# Side-chain replacements in an antibody Fv against a ribosome-associated protein

The target was an HPF/RaiA family ribosome-associated protein from Nonlabens.

Target sequence: MVHFNYSHLTRSKKLEDFIESSLATIITNDVPVSSVYCFLSRAFDHRDRLKSTLKMQVRLESSDSFVLEKSAGNFKSAYKQMAEELQYMFKKSDPDQALASA

Starting Fv, with its heavy chain (HC) and light chain (LC) each numbered sequentially: VH: EVQLVESGGGLVQPGRSLRLSCTASGFTFSDHSMSWVRQAPGKGLEWVAEILLFVGFLHTEYAESVKGRFTISRDDSKSIVYLQMNSLRTEDTALYYCTRLELVPLDSLGRFINVMDVWGKGTTVTVSS VL: DIQMTQSPSSVSASVGDRVTITCRASQSIGRYLNWYQQKPGKAPKLLIYATSTLQSGVPSRFSGSGSGTDFTLTISSLQPEDFASYFCQQYYKGPWTFGGGTKVEME

Predicted structure:
């Protein structure tokens, strides 16, 4: 289940559908994800450029979670960067092996 | 200085209600998850409830022994976390601690976990006829 | 529920002694284990999280080790302020359960 929170922004179902469809390919039945929380905001950076920031917390069925944050010119680009990193994390994170080996 | 101060404990009869308060100071309260842990006389520590932050969302969980009777809540404008305790039983008699949860790195793989890094000194609840 | 068993329940020791406290989980909990210190009439204090990571401000004489089901807290050279009770806690799977504690007292 993916939850979206927009900080002073209009909700975008198109963006939500894009993110949910992509996450469905990354989060398979073999990965014990409990829920996903997305926070979307826009702010000016230190160079006075408008950045779209996506913050995501992926809660596992254990007590741990992945916390990721990416910023780009738009949310779709920020998410694409995040998806690459998330795929890498899930490849390295077998819940049983991660708990045993870490 | 980071501090948590519990209040609202007392002596009550079975079946009655109490509300515990925990006032926080010395940190940005709205950035932290919070929990309640209790210790019965001569017994070990028992986790009771938590209110977790998930990227702008709140999520509550309860120990099975208190589900449906206790409610954890927070008021960020006052920096207070509450534990509403209804239908109290004698086995709820304990010293109740408020705890702050700090999100810390678990490993180099980008995983994080909440730990109980700050505790209050507790408030005593006695449920007795 | 995951049960946490500590041993010993108490130990008498002198300043300068090496003290070892053990904690066993009823099933594998990986590295999801915390250690707390509690003095009489005072709040618990977090010492170690993730089995072996010292909380900020905790002296280096404290160390933690273990994995899976068996875990150890070691105080390499006991100091007067270390006479207290020590508790382990698992945070692998809810409910978050604690060990029964170990009291370290002056011989």
């Amino acid at each position: 289940m993916v939850h979206f929170n927009y900080s002073h922004l209009t909700r975008s179902k198109k963006l939500e559908d894009f993110i949910e469809s992509s996450l469905a390919t990354i989060i398979t039945n073999d990965v014990p994800v409990s829920s996903v929380y997305c926070f979307l905001s826009r702010a000016f950076d230190h160079r006075d450029r408008l950045k779209s920031t996506l913050k995501m917390q992926v809660r596992l069925e254990s007590s741990d979670s992945f916390v990721l944050e990416k910023s780009a010119g738009n949310f779709k680009s920020a998410y694409k960067q995040m998806a690459e990193e998330l795929q890498y994390m899930f490849k390295k994170s077998d819940p049983d092996q991660a708990l045993a080996s870490a | 200085e980071v501090q948590l101060v519990e209040s609202g404990g007392g002596l009550v009869q079975p079946g009655r209600s109490l509300r515990l308060s925990c006032t926080a100071s010395g940190f940005t309260f709205s950035d932290h998850s919070m929990s309640w842990v209790r210790q019965a006389p001569g017994k070990g520590l028992e986790w009771v409830a938590e209110i977790l932050l998930f990227v702008g969302f709140l999520h509550t969980e309860y120990a099975e022994s208190v589900k449906g009777r206790f409610t954890i809540s927070r008021d960020d404008s006052k920096s207070i976390v509450y534990l509403q305790m209804n239908s109290l039983r004698t086995e709820d008699t304990a010293l109740y601690y408020c705890t702050r949860l700090e999100l810390v790195p678990l490993d180099s793989l980008g995983r994080f976990i909440n730990v109980m890094d700050v505790w209050g000194k507790g408030t005593t609840v006695t449920v007795s006829s | 529920d995951i049960q946490m068993t500590q041993s010993p329940s108490s130990v008498s020791a002198s300043v300068g002694d090496r003290v070892t406290i053990t904690c066993r989980a009823s099933q594998s909990i990986g590295r999801y284990l915390n250690w707390y210190q509690q003095k009489p009439g005072k709040a618990p204090k977090l010492l170690i999280y993730a089995t072996s990571t010292l909380q900020s401000g905790v002296p280096s004489r404290f160390s933690g080790s273990g994995s899976g089901t068996d875990f150890t807290l070691t105080i390499s050279s006991l100091q007067p302020e270390d006479f207290a009770s020590y508790f382990c806690q698992q945070y692998y799977k809810g409910p978050w359960t604690f060990g029964g504690g170990t009291k370290v007292e002056m011989e």

Every structure and effect described here came from a computer model's assessment of the interface, not from measurement.

## Trial 1: HC F57S + HC L109V

This pair of replacements was predicted to diminish binding, so the starting design remained the incumbent. HC Phe57 in CDR-H2 had rested against target strand residues His3, Phe4, Asn5 and Tyr37, and HC Leu109 in CDR-H3 against target Lys92. Both new side chains offered less nonpolar surface, but the variant could not be placed reliably on the target, and neither could be blamed alone.

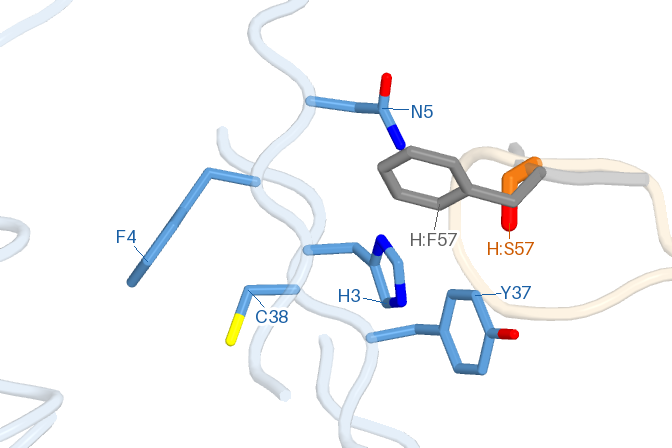
HC F57S, with the old side chain in gray, the new one in orange, and target His3, Phe4, Asn5, Tyr37 and Cys38 in blue. Here and below, any dashes link polar atoms that lie close in one sampled model; some don't hold up in repeat predictions, and the text doesn't count them.

## Trial 2: HC F57H + HC R111S

Predicted binding diminished with these two replacements. Histidine put a smaller, more polar ring at HC position 57, while serine removed the charge of HC Arg111 in CDR-H3, which had formed a salt bridge with target Asp64 and leaned on target Phe66. Losing that ion pair was a plausible cost, although the changes came together and the bound arrangement was uncertain.

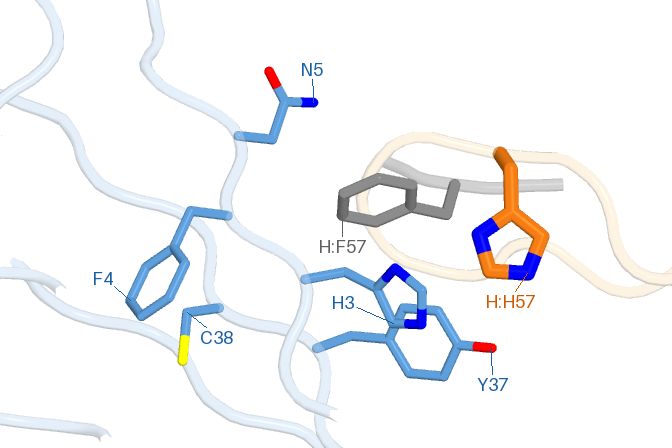
HC F57H, superimposed on the earlier design's pose, with target His3, Phe4, Asn5 and Tyr37.

## Trial 3: LC G30W

Tryptophan at this CDR-L1 position was predicted to diminish binding. LC Gly30 had made no consistent contact with the target. A bulky indole may have crowded its surroundings or altered the loop, but there was no dependable complex in which to check either idea.

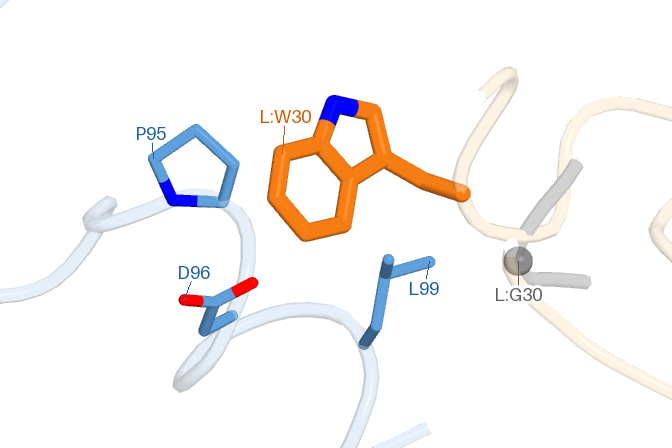
LC G30W with target Pro95, Asp96 and Leu99.

## Trial 4: HC S30D + HC I113R

Together, these replacements diminished computed binding. HC Ser30 in CDR-H1 had lacked a regular target partner, whereas HC Ile113 in CDR-H3 had lain against target Ser63 and Asp64. Two charges arrived at once and no trustworthy pose emerged, so the result said little about either separately.

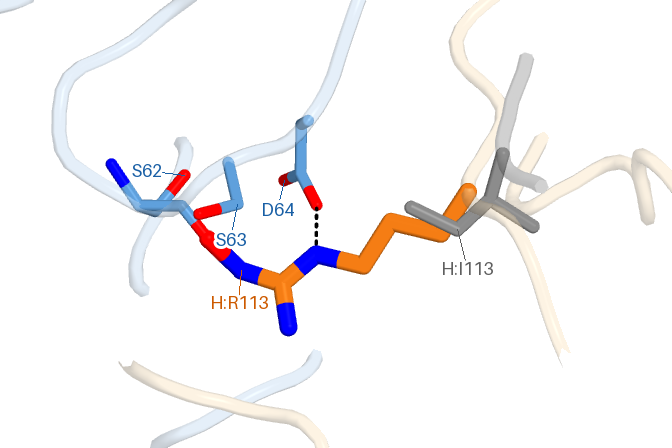
HC I113R with target Ser62, Ser63 and Asp64.

## Trial 5: HC D107S

This CDR-H3 replacement was predicted to boost binding, and the variant became the incumbent. HC Asp107 had held no stable contact, and the serine only grazed target Asp94 and Asp96. Since both are acidic, the likely benefit was relief of repulsion between negative charges, which can act without direct contact.

Elsewhere, HC Val55 gained a backbone hydrogen bond to target Gln57 and traded contact with target Tyr37 for Val67. HC Arg111 also reached target Leu60.

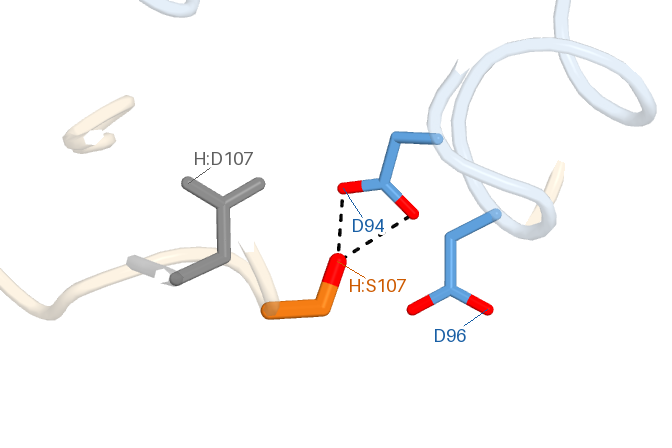
HC D107S with target Asp94 and Asp96.

## Trial 6: HC F54Q

Glutamine at this CDR-H2 site diminished predicted binding. HC Phe54 had sat against target Tyr37, Gln57 and Arg59. The glutamine kept all three neighbors and hydrogen-bonded to Gln57, but the recently gained contacts with target Val67 and Leu60 disappeared. A flexible amide, which must shed water to form such a bond, was probably a poor substitute for a broad ring on these strands.

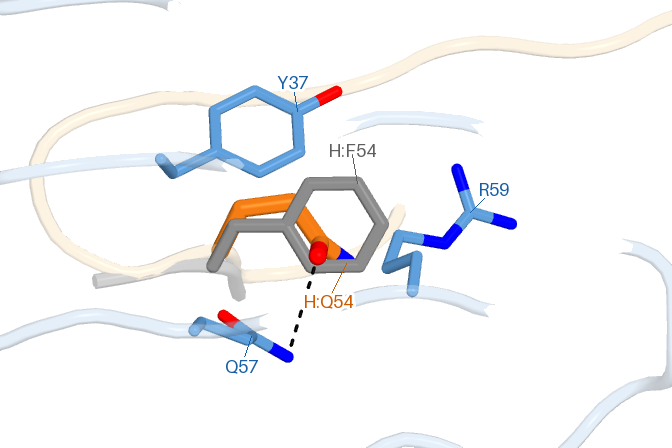
HC F54Q with target Tyr37, Gln57 and Arg59.

## Trial 7: LC Y92F

Removing this CDR-L3 hydroxyl left predicted binding about the same, and the incumbent stayed. Like LC Tyr92, phenylalanine touched target Ser62 and shared a main-chain hydrogen bond with target Ser63. Its contact with target Ala100 lapsed, as did that between HC Ile113 and target Asp64. The hydroxyl therefore appeared dispensable.

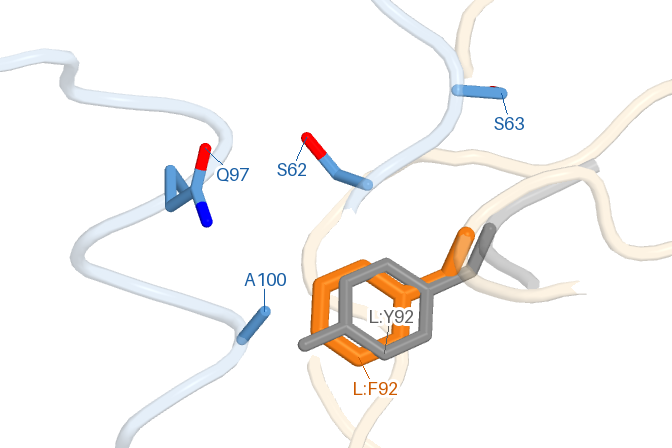
LC Y92F with target Ser62, Ser63, Gln97 and Ala100.

## Trial 8: HC V55M

Methionine made no clear difference to computed binding and was not kept. HC Val55 in CDR-H2 had contacted target Phe39, Lys55, Gln57 and Val67. The longer side chain added target Tyr37 and Met56 but left Val67, and the residue's backbone hydrogen bond switched from target Gln57 to Asn5. Meanwhile, HC Gly56 lost its own bond to Asn5, so gains and losses may have cancelled.

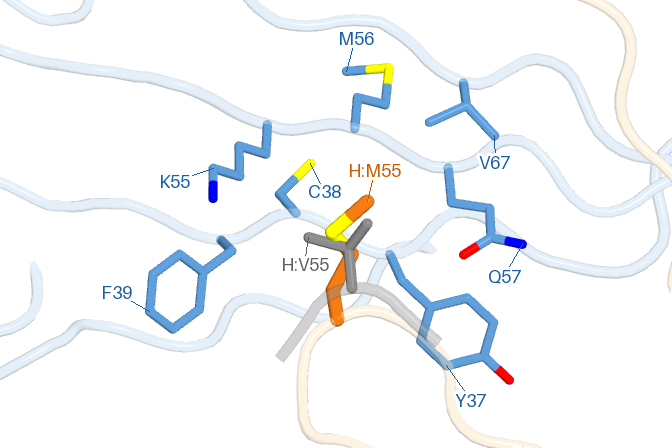
HC V55M with target Tyr37, Phe39, Lys55, Met56, Gln57 and Val67.

## Trial 9: LC Y92R

Predicted binding held level with arginine here, leaving the incumbent in place. The tyrosine's contacts with target Ser62, Ser63 and Ala100 gave way to a salt bridge with target Asp96. The binder shifted, and HC Glu50 paired with target Arg59, while heavy-chain contacts with target Val67 and Leu60 were lost. The new ion pairs apparently only compensated for what was given up.

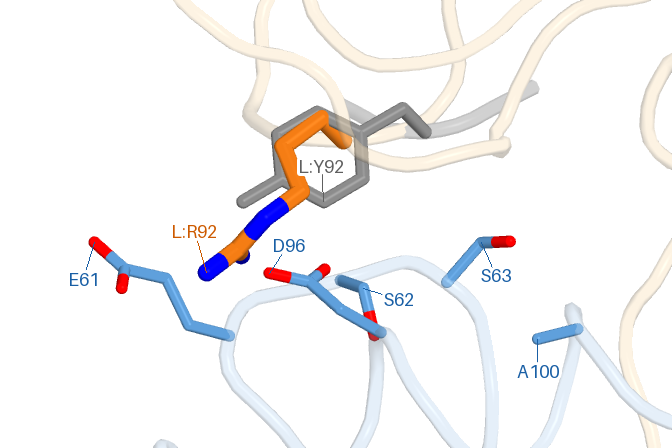
LC Y92R with target Glu61, Ser62, Ser63, Asp96 and Ala100.

## Trial 10: HC L106N + LC G30A

This combination was predicted to be roughly neutral and was not carried forward. HC Leu106 in CDR-H3 had rested on target Asp64, and asparagine hydrogen-bonded to it instead. An amide suits a carboxylate, but HC Arg111 lost its salt bridge to the same residue, possibly offsetting the gain. At LC position 30, glycine had skimmed target Leu99 and Ala100, and alanine made an equally faint contact with target Asp96.

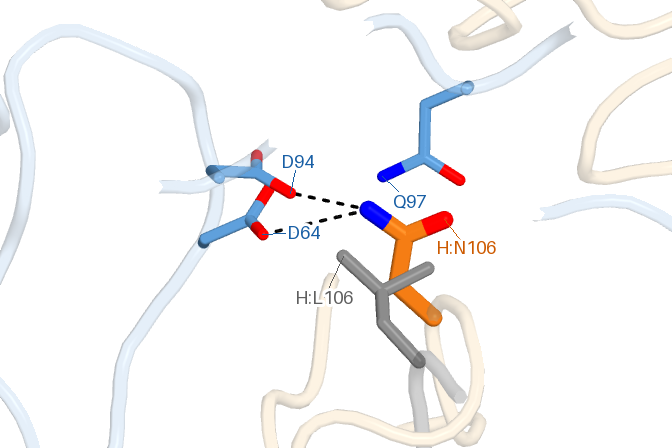
HC L106N with target Asp64, Asp94 and Gln97.

## Trial 11: HC F57A

Trimming this side chain to a methyl group left modelled binding essentially unchanged, and the incumbent was retained. Alanine still touched target Tyr37 but no longer reached His3, Phe4 or Asn5. The ring thus seemed less important than its contacts suggested. In trials 1 and 2, the cost may instead have come from the accompanying replacements or from placing a polar residue here.

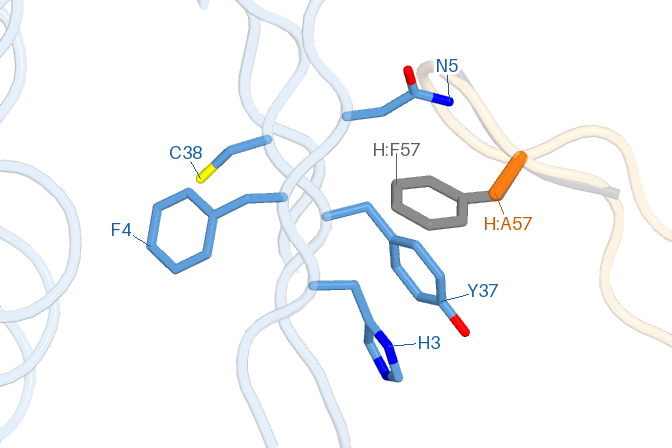
HC F57A with target His3, Phe4, Asn5 and Tyr37.

## Trial 12: HC V55Q + HC L109P

A boost in binding was predicted for this pair, and both replacements entered the incumbent. HC Gln55 kept valine's contacts with target Phe39 and Lys55 but gave up Gln57 and Val67. HC Pro109 just brushed target Met89, whereas leucine had leaned on target Lys92.

The binder also settled differently: HC Phe54 left target Arg59 for Lys55 and Met56, and HC Leu52 took over at Arg59. Proline may have stiffened CDR-H3, and glutamine may have suited the partly polar strand surface, but this trial could not separate the two.

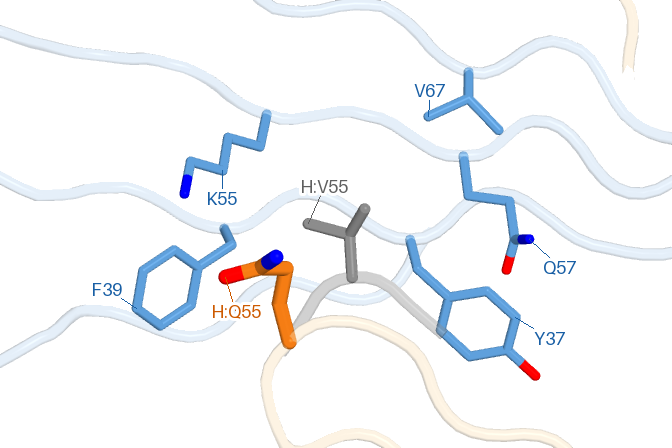
HC V55Q with target Tyr37, Phe39, Lys55, Gln57 and Val67.

## Trial 13: HC F54Y + LC Y91R

These replacements were predicted to diminish binding sharply. HC Phe54 had nestled among target Tyr37, Lys55, Met56 and Gln57. LC Tyr91 in CDR-L3 had held target Ser63 through packing and a main-chain hydrogen bond. Burying a new hydroxyl or a new charge could have been costly, but without a reliable complex the cause remained open.

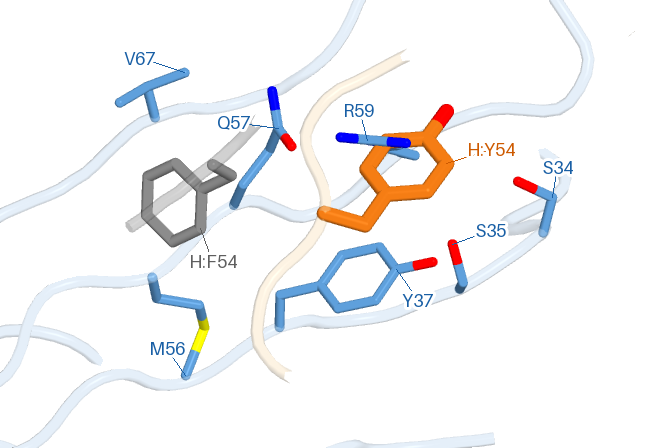
HC F54Y, superimposed on the earlier design's pose, with target Tyr37, Met56, Gln57 and Arg59.

## Trial 14: LC Y91I

Computed binding was much the same with isoleucine, so tyrosine was kept. LC Ile91 lost the ring's packing against target Ser63 but still made a backbone hydrogen bond to it. The pose moved, returning HC Phe54 from target Lys55 and Met56 to Arg59. A ring at LC position 91 seemed unnecessary when another hydrophobic residue preserved a backbone link.

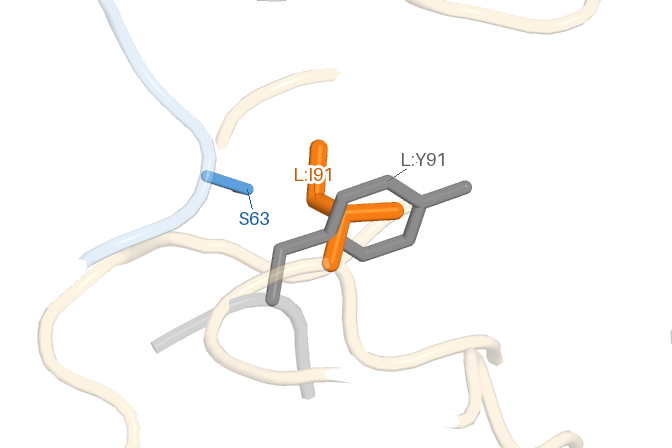
LC Y91I with target Ser63.

## Trial 15: HC I113R

On its own, this replacement was predicted to boost binding greatly, and it joined the incumbent. HC Ile113 had merely touched target Asp64. Arginine preserved that contact and formed salt bridges with both target Asp64 and Asp96, so its long, positive side chain probably complemented this acidic patch. As the binder repositioned, HC Arg111 reached target Asp94, and main-chain hydrogen bonds linked HC Asn114 to target Ser63 and LC Arg31 to target Asp96.

The same replacement had been part of the unfavorable pair in trial 4. Either HC S30D had been responsible there, or arginine needed the intervening changes, such as removal of HC Asp107.

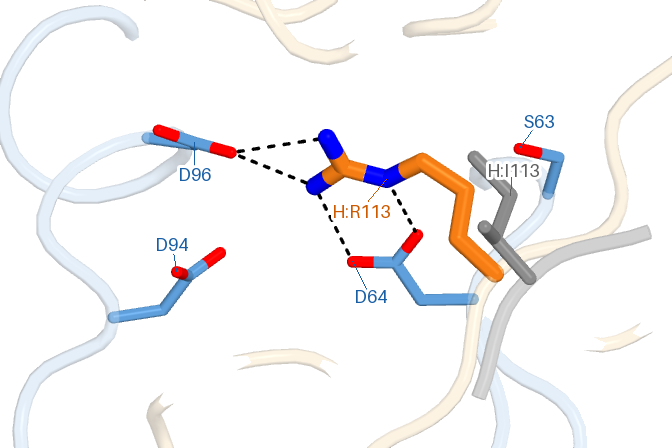
HC I113R with target Ser63, Asp64, Asp94 and Asp96.

## Trial 16: HC Q55V

Restoring the original valine diminished predicted binding, so glutamine stayed. In the incumbent, HC Gln55 had touched target Phe39 and Lys55 and made a backbone hydrogen bond to target Asn5. Valine added contacts with target Tyr37 and Gln57, but the Asn5 bond passed to HC Gly56, and HC Phe57 lost target Cys38. This isolated a preference for glutamine in this background, although the contacts did not clearly explain it.

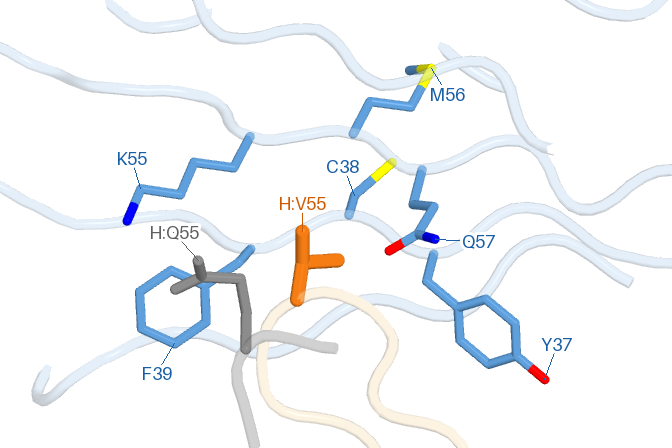
HC Q55V with target Tyr37, Phe39, Lys55 and Gln57.

## The final design and the target's preferences

The best design came from trial 15. It carried HC V55Q + HC D107S + HC L109P + HC I113R and was predicted to bind far better than the start, with a confidently modelled interface.

Final sequence: VH: EVQLVESGGGLVQPGRSLRLSCTASGFTFSDHSMSWVRQAPGKGLEWVAEILLFQGFLHTEYAESVKGRFTISRDDSKSIVYLQMNSLRTEDTALYYCTRLELVPLSSPGRFRNVMDVWGKGTTVTVSS VL: DIQMTQSPSSVSASVGDRVTITCRASQSIGRYLNWYQQKPGKAPKLLIYATSTLQSGVPSRFSGSGSGTDFTLTISSLQPEDFASYFCQQYYKGPWTFGGGTKVEME

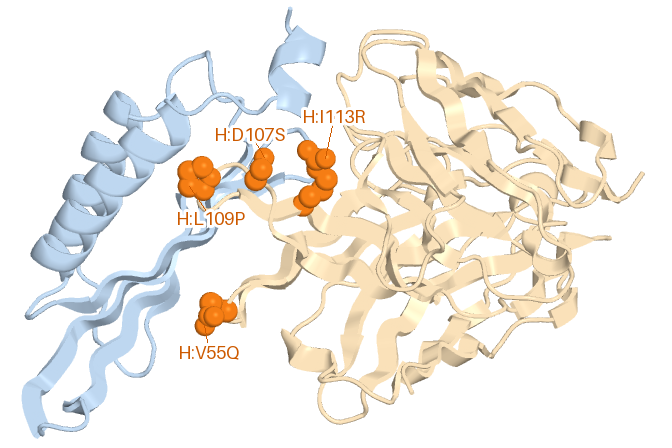
The whole final complex, with the target in pale blue, the binder in pale orange, and side chains that differ from the start as orange spheres.

Above all, the predictions favored positive charge facing target Asp64, Asp94 and Asp96. Arginines at HC positions 111 and 113 supplied it, with a neutral serine preferred to aspartate at HC position 107. Around them, HC Gly110, Phe112 and Asn114 formed main-chain hydrogen bonds with target Val67, Ser65 and Ser63, respectively, while LC Arg31 and Tyr32 also engaged the acidic patch.

On the strand surface around target Tyr37, Phe39 and Lys55, the predictions favored phenylalanine at HC position 54 and glutamine at 55, the latter in a design with HC Pro109. They were more permissive elsewhere, accepting alanine at HC position 57, isoleucine at LC position 91, and phenylalanine or arginine at LC position 92.

The predictions argued against an acidic side chain near target Asp94 and Asp96, an amide in place of the HC Phe54 ring, and tryptophan at LC position 30. They also disfavored the pairs that removed HC Arg111 or put arginine at LC position 91, although neither change was tested alone.